Design review of a minibinder against scytalone dehydratase arp1

The target was scytalone dehydratase arp1 from leotiomyceta: MVEKKPNLTLEFHDYLALKKVLFDWADSYDAKDWDRLRSIIAPTLTVDYRQIGLRKWDDMPAEDYMAMISDMDFLGDPTVKTQHLLGESWWEKISDTEVIGHHQLRAAHQVYTDSTLQTVKLKGHGHATNEHYYRKVDGVWKFAGLKPTVRWNEYQFEDVFRAAKPSV

The starting binder was: SRRAELDRRIDRARAALLASPSSALARIRQIAMFVPFPDEDDERELLAGILETAAASGTDDTSGLSEAERAFYDKLDRLVNIAMNLM

The two are predicted to dock like this:
Amino acid sequence: MVEKKPNLTLEFHDYLALKKVLFDWADSYDAKDWDRLRSIIAPTLTVDYRQIGLRKWDDMPAEDYMAMISDMDFLGDPTVKTQHLLGESWWEKISDTEVIGHHQLRAAHQVYTDSTLQTVKLKGHGHATNEHYYRKVDGVWKFAGLKPTVRWNEYQFEDVFRAAKPSV
Amino acid sequence: SRRAELDRRIDRARAALLASPSSALARIRQIAMFVPFPDEDDERELLAGILETAAASGTDDTSGLSEAERAFYDKLDRLVNIAMNLM
């Protein structure tokens, strides 16, 4: 008798591949390694900031996501150093090609007065649980979007990207 | 309708700002990118005014905003910074 129920348990090799995608997502941000980040992104992403009171994109093109992330007014700013520290995760298998990762995240930020990185201007850290969407594309697991839920923020978190810009 | 007209104003200003490569519009471009249509028409009008002022001036200098627009801009700026820090 062949069982007809879908297998909702992650296979170990899929879990290992998904963990690598998650690591590359965080470490690419911190290293400002945009080529590595692009290599792990699905062609379209679901990006959902509604918990924070902002918009959702249902099918953001990967190129738009990359332009947003690498913008000189965001993580592309060489005066801002970060660590997207990953904590515990649990993995929700939706289908053979779709997984939701539930990740503890602490996004640490240190802003310098200029690109010589000699004098700290401010620091601020965010604490969240992120839902990450993963999709298998041509047999390879890719990052396909996120939905952050803020727990709390500390220090000058809200000033990190506000105060770093020249007025010109 | 008023709402439909406000939404057309917002969409037009947003498209203009997102197409601009100017670093002088950096913060307002972030607001244009992340902020949805507000639920209330009065807030839609404030958003339209904020985005149109920046598009017309070519800078994110807020000196041309009304008191109400500036208060709303400050709220939106805070929310966008939270999103950027948790991307």
């Amino acid at each position: 008798m062949v069982e007809k129920k879908p297998n909702l348990t992650l296979e170990f090799h899929d879990y290992l591949a998904l963990k690598k995608v998650l690591f590359d997502w965080a470490d690419s941000y911190d290293a400002k390694d945009w080529d590595r980040l692009r290599s792990i992104i699905a062609p379209t992403l679901t990006v959902d900031y509604r918990q924070i009171g902002l918009r959702k994109w249902d099918d953001m093109p990967a190129e738009d996501y990359m332009a947003m992330i690498s913008d000189m007014d965001f993580l592309g700013d060489p005066t801002v150093k970060t660590q997207h520290l990953l904590g515990e995760s649990w993995w929700e298998k939706i289908s053979d090609t779709e997984v939701i990762g539930h990740h503890q995240l602490r996004a640490a930020h240190q802003v310098y007065t200029d690109s010589t990185l000699q004098t700290v201007k401010l620091k601020g850290h965010g604490h969240a649980t992120n839902e990450h969407y993963y999709r298998k594309v041509d047999g390879v697991w890719k990052f396909a979007g996120l939905k952050p839920t803020v727990r709390w923020n500390e220090y000058q978190f809200e000033d990190v990207f506000r105060a770093a810009k020249p007025s010109v | 309708s008023r709402r439909a007209e406000l939404d057309r104003r917002i969409d037009r200003a947003r498209a203009a700002l997102l197409a601009s490569p100017s670093s002088a519009l950096a913060r307002i471009r972030q607001i244009a990118m992340f902020v949805p249509f507000p639920d209330e028409d009065d807030e839609r009008e404030l958003l339209a005014g904020i985005l149109e002022t920046a598009a017309a001036s070519g800078t994110d200098d807020t000196s041309g905003l009304s008191e109400a627009e500036r208060a709303f801009y400050d709220k939106l700026d805070r929310l966008v910074n939270i999103a950027m820090n948790l991307m």

Nothing here was measured experimentally; all structures and binding effects were computational predictions.

The first design made N81D+N85D+M87H in the starting binder, the initial baseline. Binder N81 had hydrogen-bonded to the target backbone at F157 and E158, N85 to target H109, and the terminal M87 had rested against target M68, I69 and F74. With these changes in place, predicted binding fell. No reliable pose emerged, though added charge and the loss of a nonpolar terminal side chain were plausible costs.

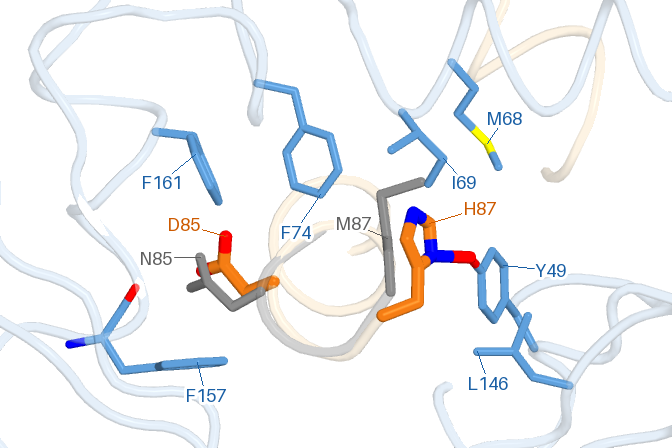
Binder M87H and N85D near target M68, I69, F74 and F157, with old side chains gray, new ones orange and target residues blue. Only one of the repeated predictions is pictured each time, with dashes for its possible hydrogen bonds; the text follows the consensus of the predictions, so the two can differ.

Next came R27Y+F34L+A83K. In binder helix 2, R27 had contacted target F161 and R162, while F34 lay among target Y49, L54, W57, M68 and F74. In helix 4, A83 had touched target Y49. Versus the baseline, this variant was predicted to be the weaker binder. Its placement was uncertain; a smaller side chain at 34 or a bulky charge at 83 might have spoiled the fit.

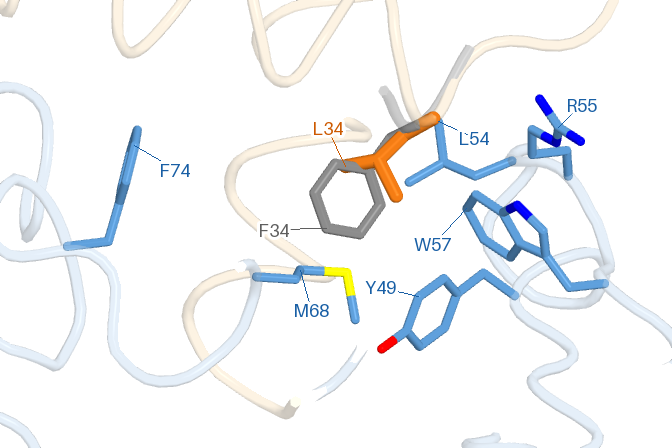
Binder F34L among target Y49, L54, W57, M68 and F74.

R14G+Q30N+M33D changed binder R14, near the like-charged target R55; Q30, against target D73 and F74; and M33, against target W57 and M68. Neither baseline nor variant was clearly the better binder in the predictions. G14 and N30 made no lasting contact, but D33 kept the backbone hydrogen bond to target R55, suggesting that the methionine's packing was dispensable.

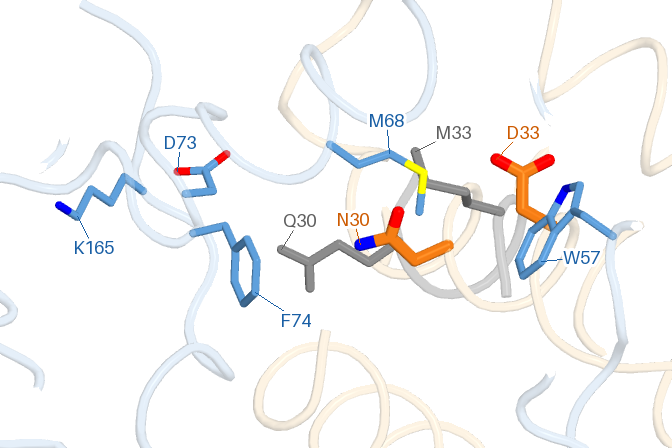
Binder M33D and Q30N near target W57, M68, D73 and F74.

M33K+D77T replaced the same methionine along with binder D77, a helix 4 residue salt-bridged to target R162. The pair made the binder no different in predicted binding. K33 kept only the backbone bond to target R55, and T77 merely grazed R162. Position 33 apparently tolerated either charge, and the salt bridge seemed expendable.

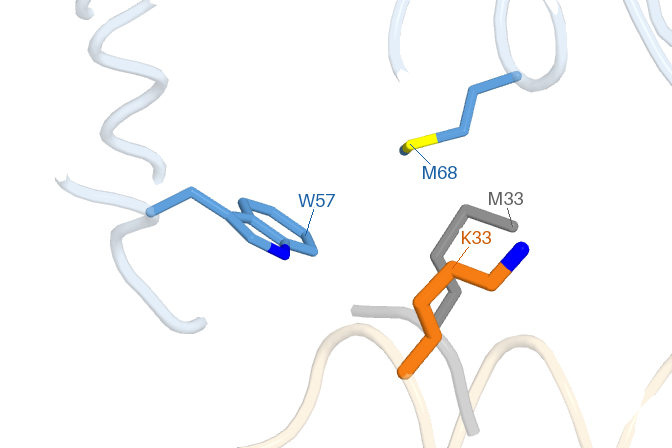
Binder M33K beside target W57 and M68.

Q30D+P36L+A83S altered binder Q30, which met target D73 and F74; the loop residue P36, which lay on target L54 and R55; and A83, beside target Y49. When these were introduced, modelled binding weakened sharply. No dependable pose was available to explain why. An acid near target D73 or the loss of proline's rigidity could each have contributed.

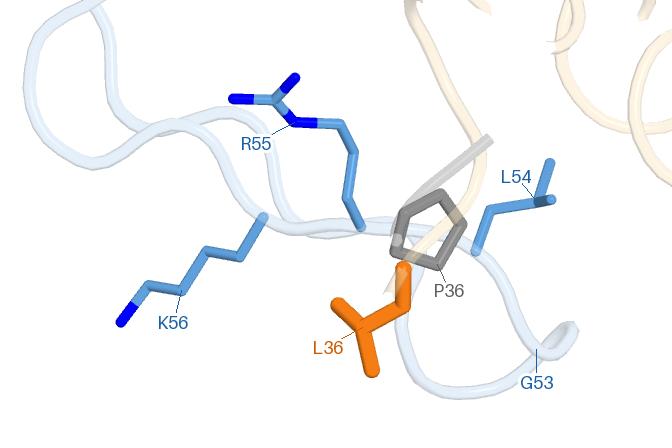
Binder P36L beside target G53, L54, R55 and K56.

Q30R+M33E+N85S revisited binder Q30 and M33, next to target D73 and W57 respectively, and changed N85, which had contacted target H109, F157 and F161. The computed verdict was improved binding, and all three changes entered the baseline. R30 formed a salt bridge with target D71, E33 kept the backbone bond, and S85 sat against target F157 and F161. Binder D74 and R78 also gained salt bridges to target R162 and D159. Better charge pairing may have helped, but no change was isolated.

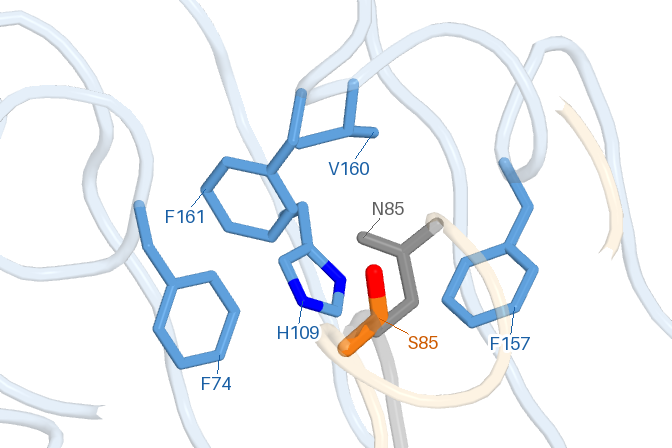
Binder N85S near target H109, F157 and F161.

S23T+D74W changed binder S23, a loop residue then without a stable contact, and D74, the helix 4 partner of target R162. With both in place, predicted binding dropped. T23 stayed unengaged, while W74 lay against target R162, K165 and P166, and binder R78 lost its bridges to target E158 and D159. The new packing probably failed to repay the lost charge pairs.

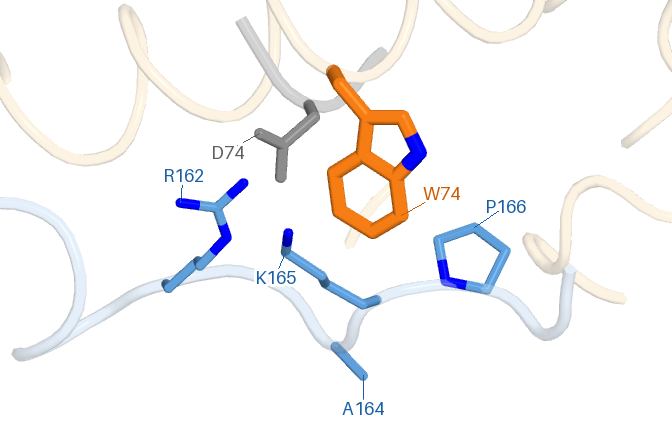
Binder D74W near target R162, K165 and P166.

F34K+P36K+M87Q replaced binder F34 and P36, both against target L54, and M87, nestled among target Y49, Y65, M68 and I69. Against the baseline, this variant was expected to be a far weaker binder. It could not be placed with confidence. Putting charged or polar groups at three largely nonpolar contacts was the likely problem, although their shares could not be separated.

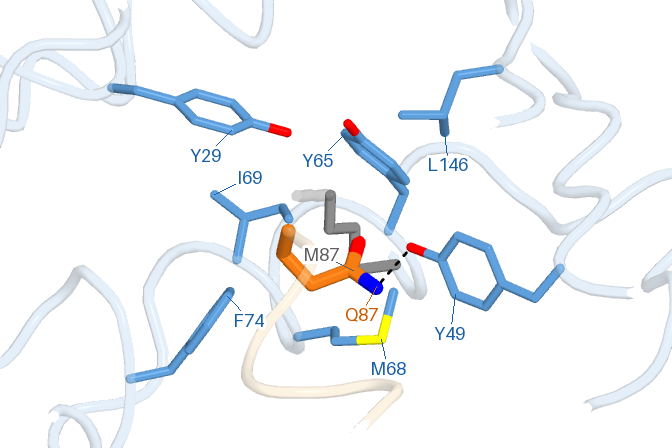
Binder M87Q among target Y29, Y49, Y65, M68 and I69.

In R27K+F34L+D74N, the outgoing R27 had touched target A164, F34 had met target Y49, L54, W57 and M68, and D74 had paired with target R162. Of the two designs, the better predicted binder was the baseline. L34 kept its backbone bond to target R55 but no longer reached Y49 or M68. K27 sat near the positive target R162, and N74 lost the salt bridge. Both designs containing F34L had fared worse, hinting that the ring mattered without isolating it.

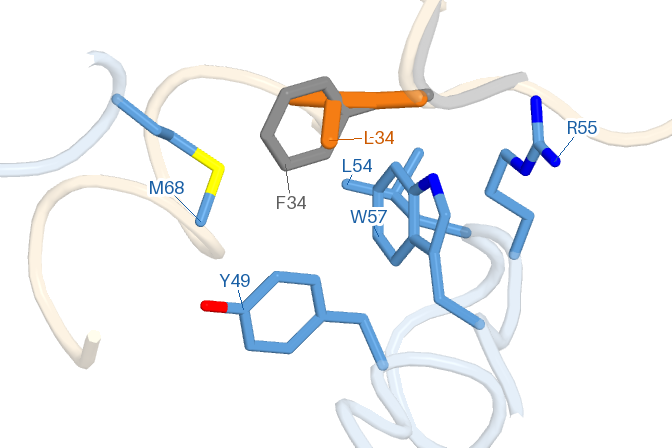
Binder F34L with target Y49, L54, R55, W57 and M68.

R30H+E33F changed two helix 2 residues: R30, paired with target D71, and E33, which held target R55 only through the backbone. Together they made the binder engage the target far better in the predictions, and this became the baseline. H30 settled against target M68 and D73, while F33 covered target W57 and M68 and kept the backbone bond. Binder S23 and A26 also picked up target D73. The two rings probably fitted this partly nonpolar surface better than flexible charged side chains had.

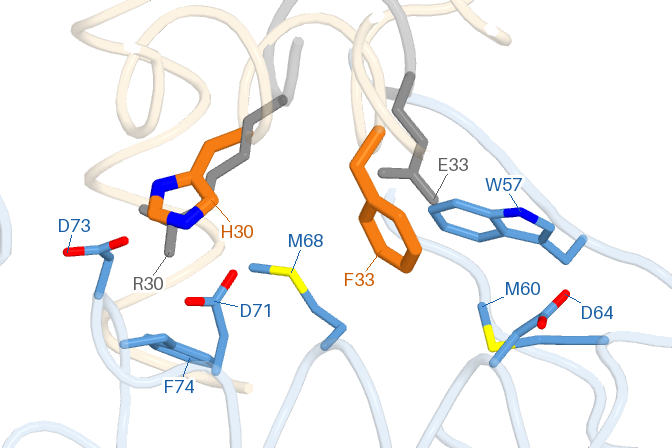
Binder E33F and R30H near target W57, M68, D71 and D73.

S22D+R27I changed binder S22, a loop residue brushing target D73, and R27, which lay against target R162 despite their like charges. On introducing the pair, modelled binding stayed about the same. D22 made no persistent contact, I27 still touched target R162, and binder H30 gained a hydrogen bond to that arginine. Removing the repulsion apparently offered little.

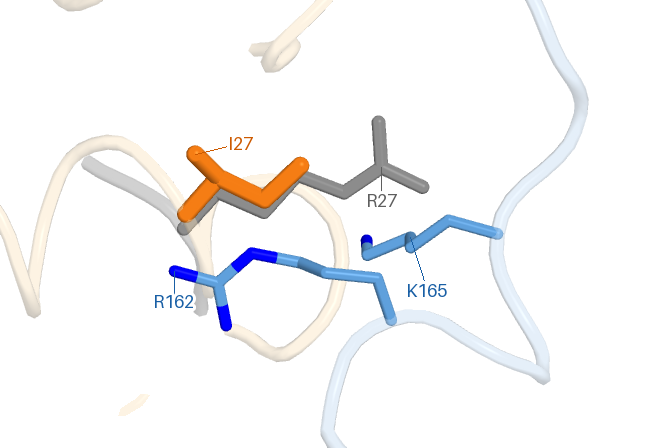
Binder R27I beside target R162 and K165.

R27I+L79R combined that change beside target R162 with one at binder L79, which rested on target L54 from helix 4. The computed verdict was steady binding. Both new residues kept those partners, although binder M87 lost its packing against target Y65. The hydrocarbon stem of arginine may have stood in for leucine.

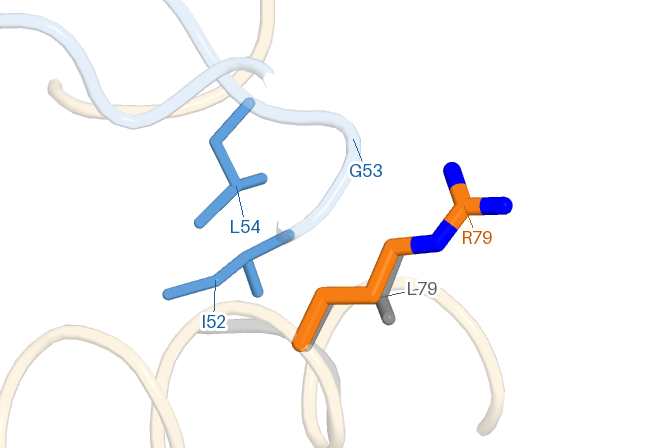
Binder L79R beside target I52, G53 and L54.

A24E+E67D+L79R again replaced the leucine on target L54, along with binder A24 and E67, neither of which had a regular target partner. With these in place, predicted binding stayed level. E24 and D67 remained unengaged and R79 lay on target L54, consistent with an essentially unchanged interface.

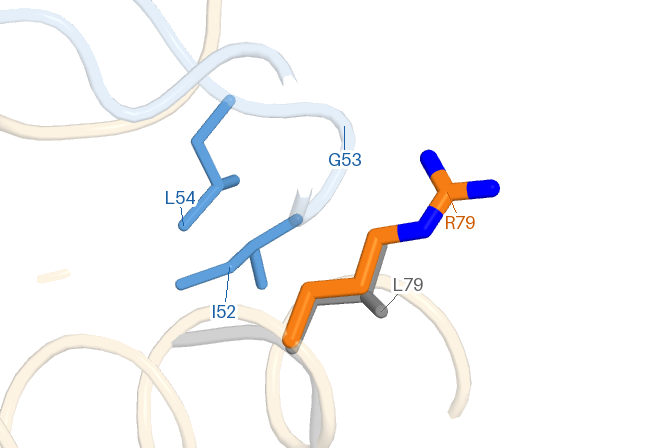
Binder L79R with target I52, G53 and L54.

P36L+T59S+L79W changed binder P36, against target L54 and R55; T59, a loop residue without a stable contact; and L79, also on target L54. Versus the baseline, this was predicted to be a much weaker binder. L36 touched only target R55, W79 stayed on L54, and S59 found no partner. Both P36L designs had done very poorly, so the proline may have shaped its loop, but neither the tryptophan nor T59S could be excluded.

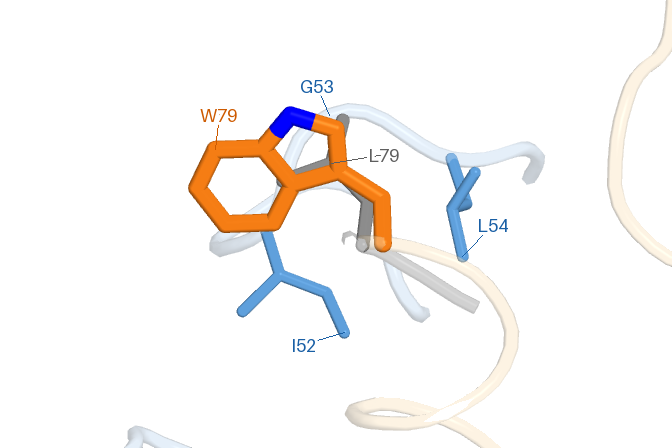
Binder L79W beside target I52, G53 and L54.

A24E+L79R changed the unengaged binder A24 and the leucine on target L54, this time leaving E67 alone. Between baseline and variant, the predictions favored neither. R79 touched target I52 as well as L54, and binder D60 gained a salt bridge to target K165. These additions apparently counted for little, or were offset by binder R27 approaching the same lysine.

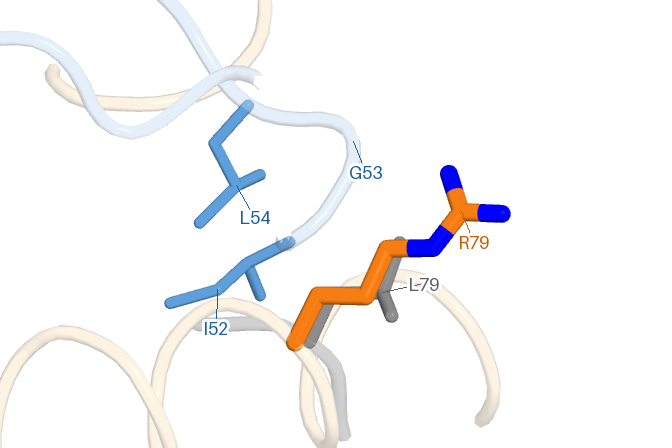
Binder L79R near target I52, G53 and L54.

R14A+R78I+I82T replaced binder R14, near target R55; R78, salt-bridged to target E158; and I82, against target I52, V150 and F157. The changes made the binder worse in predicted binding. A14 and I78 held no lasting contacts, T82 no longer reached target V150, and binder S85 lost a hydrogen bond to target N153. Since R14 had been removed earlier without evident cost, the two helix 4 changes were the likelier causes.

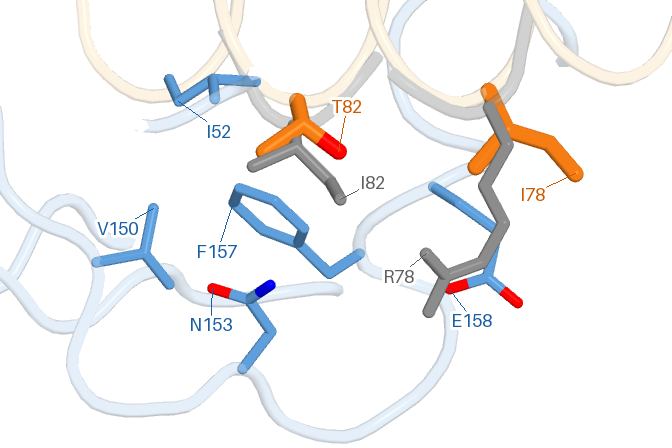
Binder I82T and R78I near target I52, V150, F157 and E158.

H30R+T59S restored arginine where binder H30 had lain against target M68 and D73, and again changed the noncontacting T59. Once these were introduced, modelled binding weakened greatly. R30 hydrogen-bonded to the target backbone at D73 and F161, while binder S23 and A26 lost target D73 and binder R29 lost its bridge to target D71. Histidine probably seated this region better, even with F33 present. However, S59 occurred in two large losses, so an indirect effect remained possible despite its lack of contacts.

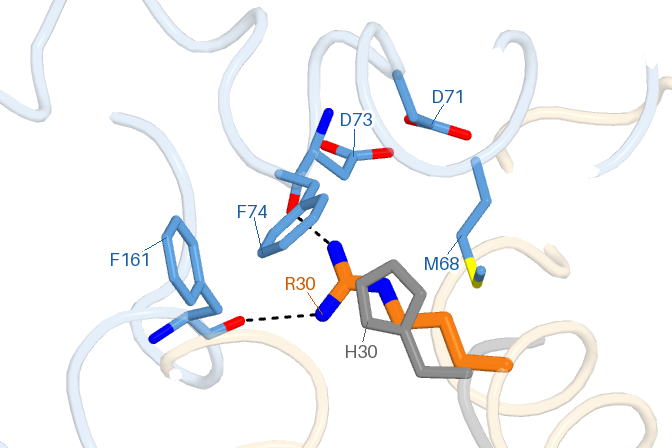
Binder H30R near target M68, D71, D73 and F161.

R27L+L79R changed the binder residues resting on target R162 and L54, respectively. The computed verdict was worsened binding. L27 still touched target R162, and R79 lay along target I52, G53 and L54. The neutral R27I+L79R design differed only at position 27, which pointed to the leucine, but the contacts did not explain the difference.

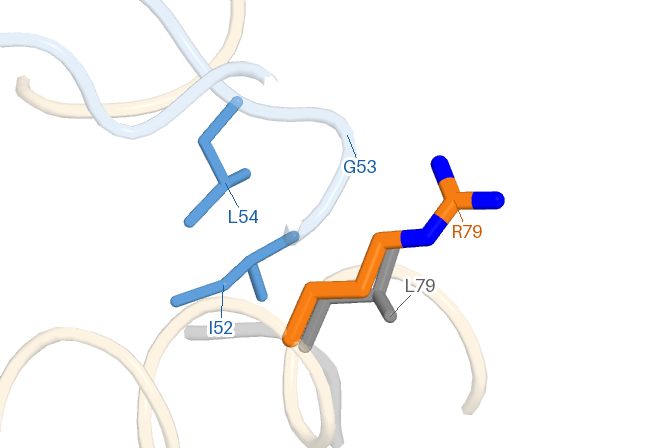
Binder L79R alongside target I52, G53 and L54.

The best design overall came from Q30R+M33E+N85S followed by R30H+E33F, a net change of Q30H+M33F+N85S. It had a confidently modelled interface and was predicted to bind far better than the start.

Its sequence was: SRRAELDRRIDRARAALLASPSSALARIRHIAFFVPFPDEDDERELLAGILETAAASGTDDTSGLSEAERAFYDKLDRLVNIAMSLM

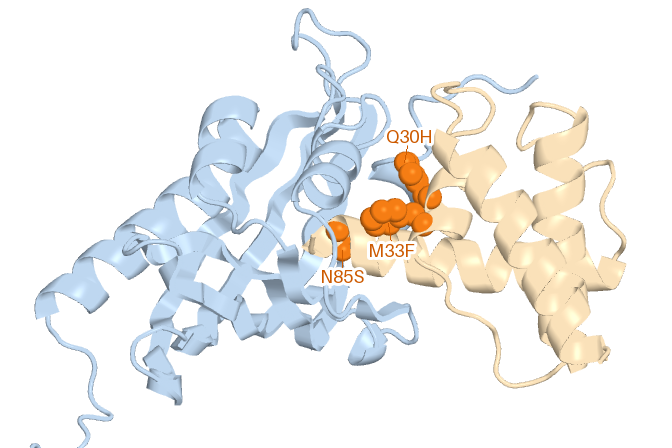
The whole final complex, with the target pale blue, the binder pale orange and side chains that differ from the start as orange spheres.

The predictions favored rings on binder helix 2: histidine at 30 against target M68 and D73, phenylalanine at 33 over target W57 and M68, and phenylalanine at 34 against target Y49, L54 and M68. Backbone bonds from 33 and 34 held target R55, with proline retained at 36. At the binder's C-terminal end, the favored design kept nonpolar I82, M84, L86 and M87, a small A83, serine at 85 bonding to target N153, and R78 paired with target E158. These preferences were inferred from combined changes, and for M84 and L86 from contacts alone.

Binder positions 22, 24 and 67 accepted acids, 27 accepted isoleucine and 79 arginine, all without predicted gain. The predictions disfavored designs that put polar groups at 34, 82 or 87, shrank F34, enlarged A83, replaced P36, placed leucine at 27 or returned H30 to arginine. Extra salt bridges were no dependable guide, and the largest predicted gain came with closer packing around target W57, M68 and D73.